# Editing a helical minibinder against a DUF559 domain-containing protein

The starting design was a 66-residue minibinder that rested three helices against a DUF559 domain-containing protein from the Microgenomates group. All structures and outcomes here were computed, and none was confirmed by experiment.

Target sequence: MRRRLVFNAPPLKNRRKQLRNRATEAERILWSCLKNNKLGYKFIRQYSVEGYVVDFYCPDKRLAVELDGEQHKSNVEYDEYRTKLLNAWGVKVIRFWNQEVKEKLTKVLHQIELTLPALP

Starting binder: DFEKMSYKEKKEFLRKKQAKEHKKAQKKIKKAKDAEAAQKEIDKFHYFPFQMYKKYGEIAIEALVE

Here is the predicted structure of the unmutated complex.
């Protein structure tokens, strides 16, 4: 197995607490549906994968769920890079707009529920 | 000239650049006077691979991961 050349980041305990305290309404709504294994899989908020913090992560399936706001439109190139890098590390990434979570929550959850059992 | 390198040579060139940057960042993080200074060096280290991707394209990701 080829060794990765990224740093092992220090524990992000305090930073994760700060990020959770700044969670958007969409993040809070989706978390209420993911927490406590409600979809049959464990999710973690603000999880660090090789130093990149994802909004929600399922370790058993290596699935990252990312919520995008208006500001992500100005960082398209970095977001594409970030997704490619996570994919290269074996992490599947699915993305939703914050507005989708607020207005089409049932559709968002259905897509996540379909994705989870299909992953290795 | 990077453009004249083979695919294998390009990947090795990029791996060497990343390894050099990794060693440099490790030294700076170890020597950092406080947590704020250490975090700045960690952030620079994570930004460097994106710079390599912007300059050299997808092969930079392959060099980093493989």
């Amino acid at each position: 197995m080829r060794r990765r050349l990224v740093f092992n980041a220090p524990p992000l305990k305090n930073r994760r607490k700060q990020l959770r305290n700044r969670a958007t309404e969409a993040e809070r709504i989706l978390w209420s549906c993911l927490k406590n294994n409600k979809l049959g899989y464990k999710f973690i908020r603000q999880y660090s994968v090789e130093g990149y913090v994802v909004d929600f992560y399922c370790p058993d399936k290596r699935l990252a769920v990312e919520l995008d706001g208006e500001q992500h439109k100005s960082n398209v190139e970095y977001d594409e890079y970030r997704t490619k890098l996570l994919n290269a590390w074996g992490v599947k990434v699915i993305r939703f707009w914050n507005q989708e979570v607020k207005e089409k929550l049932t559709k968002v959850l259905h897509q996540i529920e379909l994705t989870l059992p299909a992953l290795p | 000239d990077f453009e004249k390198m083979s695919y294998k040579e390009k990947k090795e060139f990029l791996r060497k650049k990343q390894a050099k940057e990794h060693k440099k960042a490790q030294k700076k993080i170890k020597k950092a006077k406080d947590a704020e200074a250490a975090q700045k060096e960690i952030d620079k280290f994570h930004y460097f691979p994106f710079q390599m991707y912007k300059k050299y394209g997808e092969i930079a990701i392959e060099a980093l991961v493989e």

The binder's first helix lay against Phe7 in the target's N-terminal loop. Its second reached from that loop to a helical patch around target Tyr81, and its third continued along the patch to target Trp89. Each mutant was made from, and compared with, the best design so far, called the current lead.

## Tryptophan in place of Val65

Val65, in the binder's third helix, sat against target Ala88 and Trp89. Tryptophan was predicted to weaken binding greatly. The mutant could not be placed reliably, suggesting that the large indole ring did not fit where valine had.

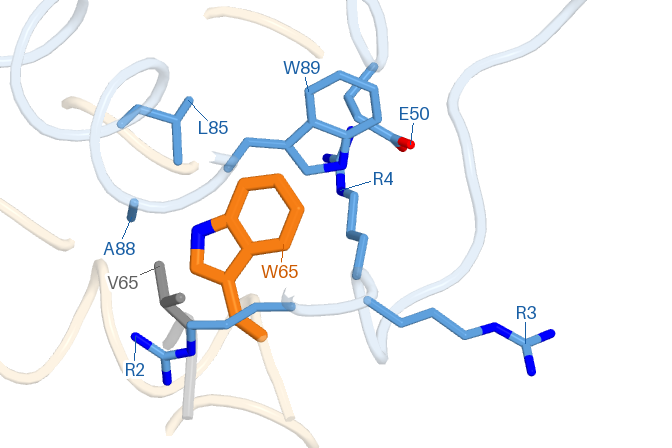
Tryptophan (orange) in place of binder Val65 (gray), with target residues including Leu85, Ala88 and Trp89 (blue). In every panel, a dashed line is a polar contact in that particular model; some don't hold up in repeat predictions, and the text doesn't count them.

## Isoleucine in place of Phe50

From the binder's second helix, Phe50 pressed against target Glu77, Tyr78 and Tyr81. The isoleucine mutant ranked far worse. No dependable binding arrangement emerged, perhaps because isoleucine, though hydrophobic, lacks a broad ring to lay against the tyrosines.

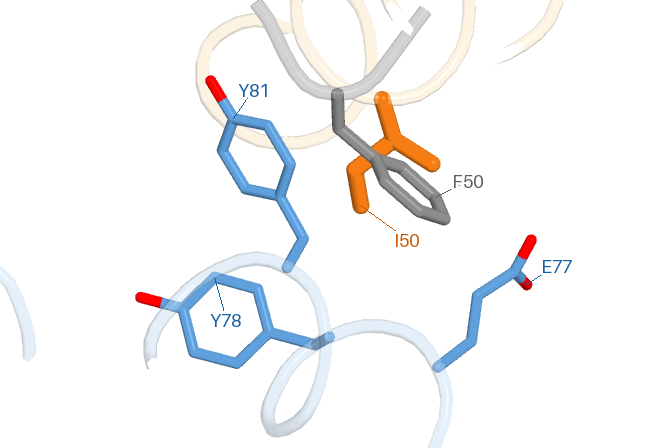
Isoleucine in place of Phe50, with target Glu77, Tyr78 and Tyr81.

## Alanine in place of Ile61

Binder Ile61, in the third helix, contacted target Tyr81 and Lys84. Alanine brought a large predicted loss. The binder's placement became uncertain, probably because a lone methyl group left this hydrophobic site underfilled.

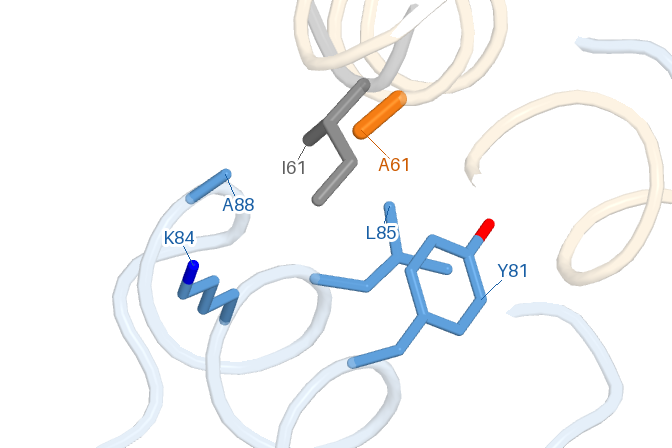
Alanine in place of Ile61, with target Tyr81, Lys84, Leu85 and Ala88.

## Tryptophan in place of Gln26

Gln26, in the binder's first helix, leaned on target Phe7. Tryptophan was predicted to be neutral. It found no lasting contact, so its extra surface apparently went unused.

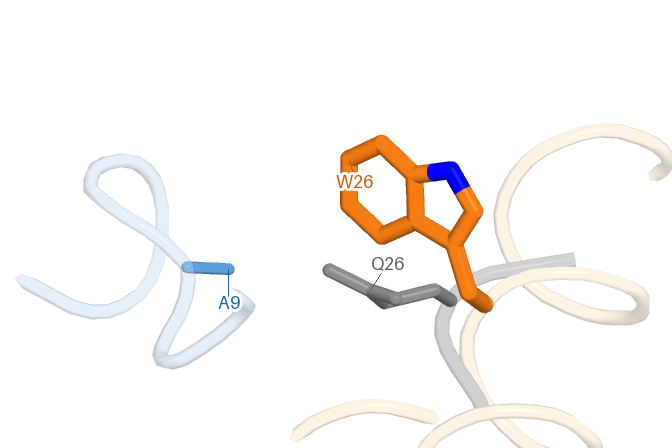
Tryptophan in place of Gln26, with target Ala9 and the old binder overlaid on the new pose.

## Lysine in place of His22

One turn earlier, binder His22 also met target Phe7. The lysine mutant ranked about level with the current lead. The binder shifted and lysine held no contact, suggesting that the histidine's contribution was modest or replaceable.

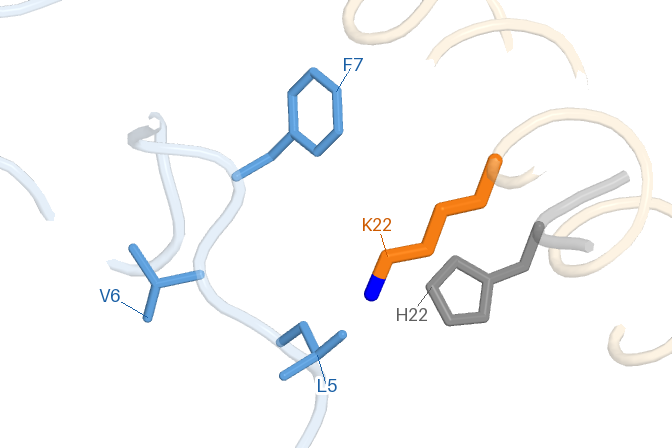
Lysine in place of His22, with target Leu5, Val6 and Phe7.

## Glutamine in place of Arg15

The binder's Arg15, in the first helix, had no consistent partner on the target. Glutamine was predicted to be harmless. It only grazed target Met1, and the lost charge seemed unimportant.

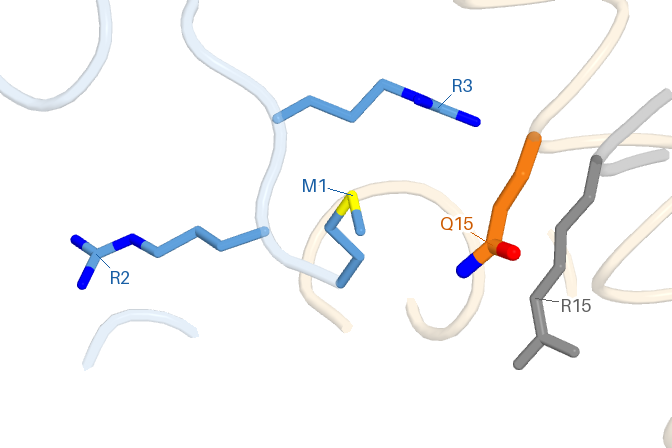
Glutamine in place of binder Arg15, with target Met1, Arg2 and Arg3.

## Lysine in place of Gln26

This edit put a positive charge where binder Gln26 touched target Phe7. Predicted binding hardly changed. The binder moved, and lysine, like tryptophan, kept no contact, so this position appeared to contribute little.

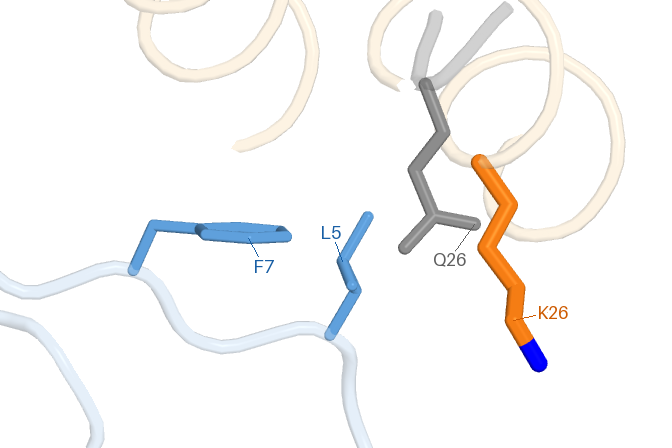
Lysine in place of Gln26, with target Leu5 and Phe7.

## Tyrosine in place of Glu58

Glu58, in the binder's third helix, formed a salt bridge with target Lys84. Tyrosine was predicted to strengthen binding, and this mutant became the current lead. The ring only brushed target Lys84 and Ala88, which did not readily explain the gain. Exposed salt bridges compete with water, so this one may have been cheap to lose.

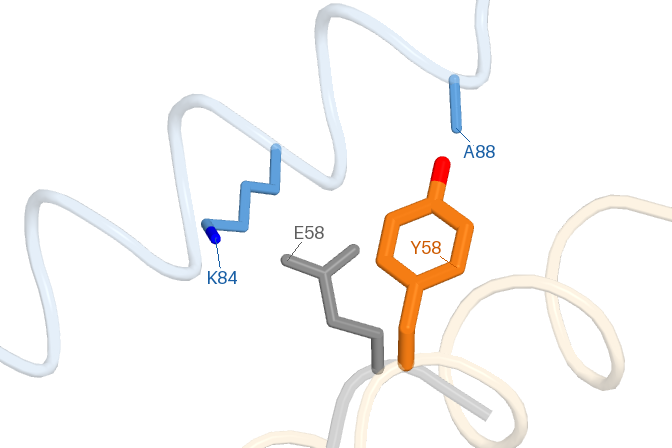
Tyrosine in place of Glu58, with target Lys84 and Ala88.

## Aspartate in place of Glu66

Glu66, at the binder's C-terminus, lightly touched target Met1. Aspartate left the ranking essentially unchanged. It kept the negative charge and skimmed target Met1, Arg2 and Arg3, probably too loosely to matter.

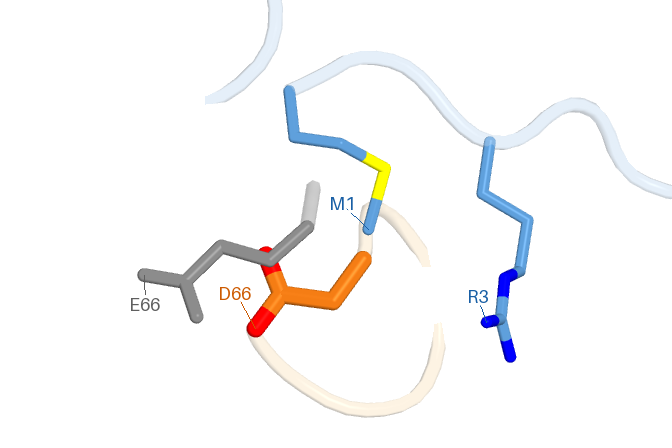
Aspartate in place of Glu66, with target Met1 and Arg3.

## Aspartate in place of Ala63

Binder Ala63, in the third helix, made no persistent target contact. Aspartate was predicted to be strongly deleterious. It grazed target Arg2 and Arg3, and the binder repositioned. Binder Ala35 and Gln39 reached target Gln18 and Leu19, respectively, while binder Glu36 formed a salt bridge with target Arg22. However, binder Ile61 lost target Lys84 and Leu85, and binder Val65 lost target Trp89. The new contacts apparently could not replace that packing.

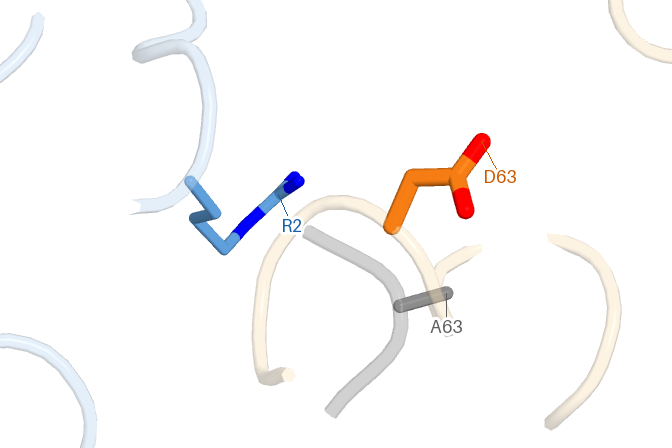
Aspartate in place of Ala63, with target Arg2.

## Arginine in place of Lys23

Lys23, in the binder's first helix, did not regularly engage the target. Arginine brought neither a predicted gain nor a loss. It too stayed unengaged, and keeping the charge probably disturbed little.

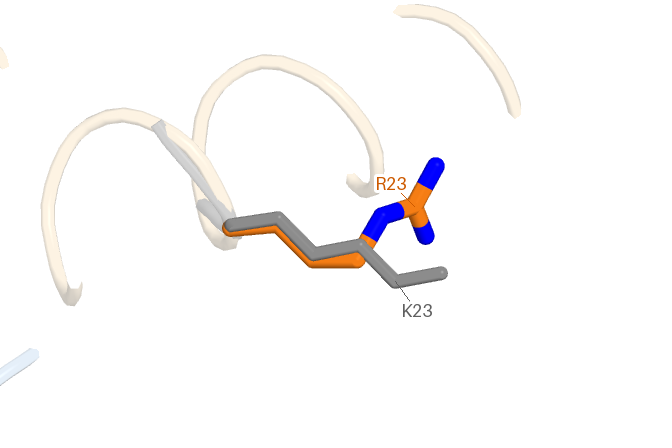
Arginine in place of Lys23, with the old binder overlaid on the new pose and no target residue near enough to draw.

## Glutamate in place of Phe45

In the current lead, Phe45 of the second helix rested on target Leu5. The glutamate mutant ranked about the same. The binder shifted, leaving glutamate just touching target Phe7. The ring seemed dispensable, perhaps because the target loop could adapt.

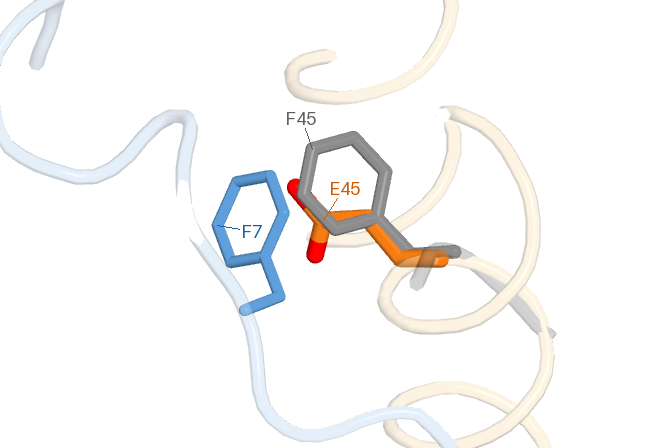
Glutamate in place of Phe45, with target Phe7 and the old binder overlaid on the new pose.

## Isoleucine in place of Leu64

Binder Leu64, in the third helix, made glancing contact with target Leu5, Tyr81 and Leu85. Isoleucine was predicted to be neutral. It settled against target Trp89, plausibly an even trade of hydrophobic contacts.

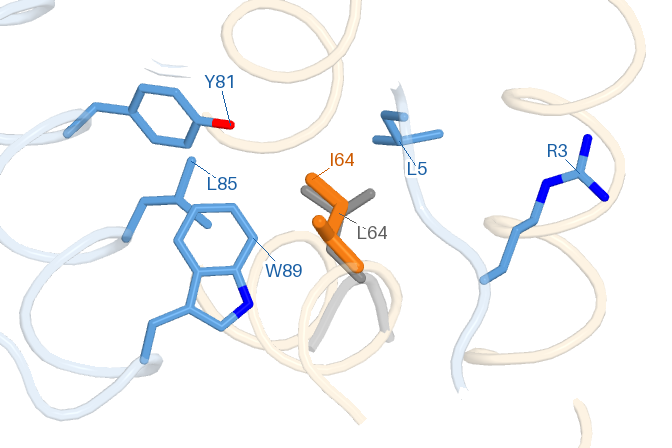
Isoleucine in place of Leu64, with target residues including Leu5, Tyr81, Leu85 and Trp89.

## Glutamine in place of Glu21

Glu21, in the binder's first helix, lacked a stable target contact. With glutamine, predicted binding stayed much the same. Glutamine found no partner either, and a new hydrogen bond from binder His22 to the backbone of target Leu5 seemingly added little.

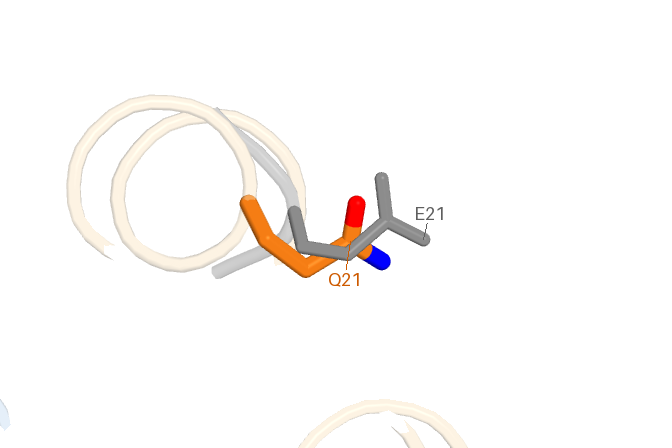
Glutamine in place of Glu21, with no target residue near enough to draw.

## Serine in place of Ile61

The current lead's Ile61 nestled against target Tyr81, Lys84 and Leu85. Serine was predicted to be very harmful. As with alanine, the binder had no reliable placement, which pointed to a need for hydrophobic bulk here.

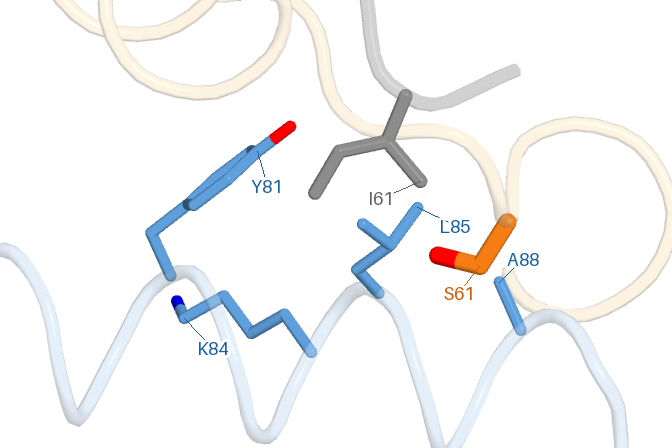
Serine in place of Ile61, overlaid on the earlier design's pose, with target Tyr81, Lys84, Leu85 and Ala88.

## Valine in place of Phe45

This edit put a smaller hydrophobic side chain where binder Phe45 met target Leu5. The ranking barely moved. Valine contacted target Val6, while binder His22, His46 and Tyr58 gained packing against target Val6, Pro11 and Lys84, respectively. Together with the glutamate mutant, this suggested a permissive position.

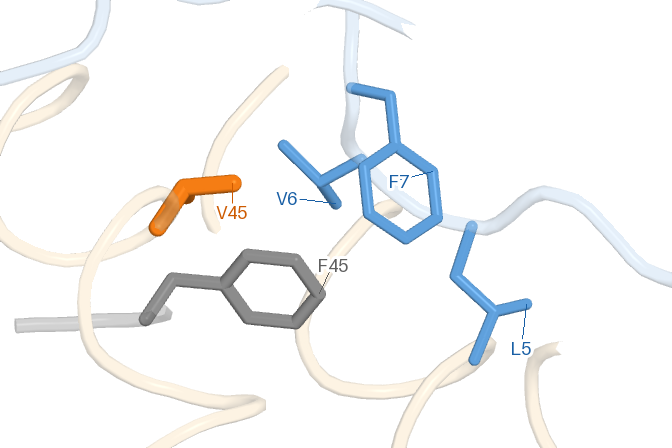
Valine in place of Phe45, with target Leu5, Val6 and Phe7.

## Leucine in place of Pro49

Pro49, within the binder's second helix, lightly touched target Tyr52 and Tyr81. Leucine was predicted to be beneficial, and this mutant became the current lead. Leucine touched those tyrosines just as lightly, but the binder shifted: its His22 hydrogen-bonded to the backbone of target Val6, and its Ala38 met target Leu12. Proline lacks a backbone amide hydrogen and often bends helices, so replacing it may have let this helix seat better.

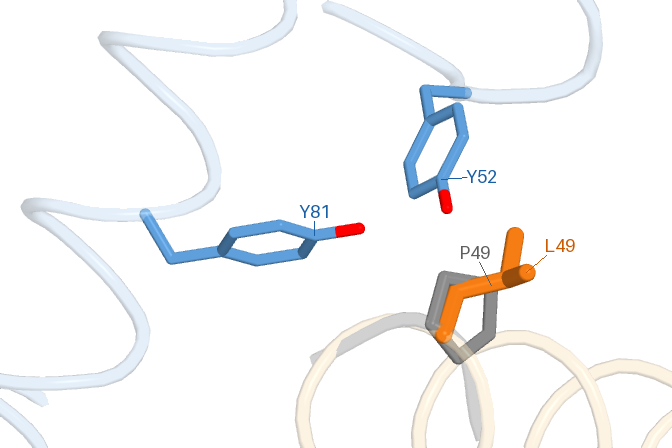
Leucine in place of Pro49, with target Tyr52 and Tyr81.

## The design with Leu49 and Tyr58

The best design carried leucine in place of Pro49 and tyrosine in place of Glu58. It ranked far better than the start, with a confidently predicted interface.

Final binder: DFEKMSYKEKKEFLRKKQAKEHKKAQKKIKKAKDAEAAQKEIDKFHYFLFQMYKKYGYIAIEALVE

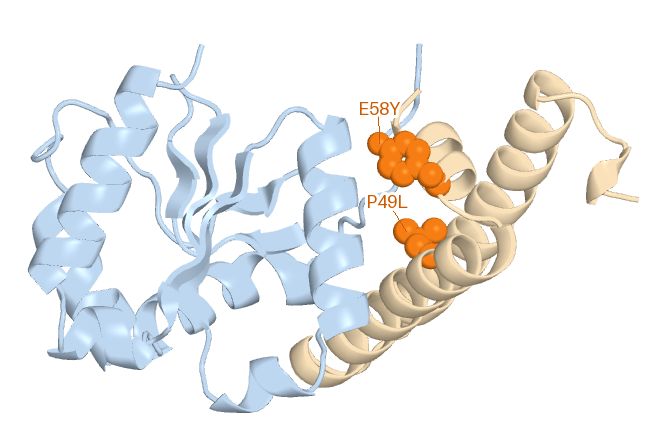
The final complex, with the target pale blue, the binder pale orange, and the Leu49 and Tyr58 side chains as orange spheres.

## What this target wants from a binder

The predictions favored closely fitted hydrophobic side chains along the target's helical patch. That meant an aromatic ring at binder position 50 against target Tyr78 and Tyr81, isoleucine's bulk at 61 against target Tyr81, Lys84 and Leu85, and a compact valine at 65 against target Ala88 and Trp89. Binder Tyr53, never edited, also lay on target Tyr81 and hydrogen-bonded to target Lys84.

The target's N-terminal region appeared less selective. Binder positions 22, 26 and 45 tolerated substitution, although binder Ile29 and Ile42, which covered target Phe7 and Leu12 in the final complex, went untested. The predicted gains came from positions with only light contact after editing, favoring leucine over proline at 49 and tyrosine over glutamate at 58.

The predictions argued against shrinking binder Ile61, removing the ring at 50, putting a very large side chain at 65, or introducing aspartate at 63, where even a position without a lasting contact could unsettle the packing nearby.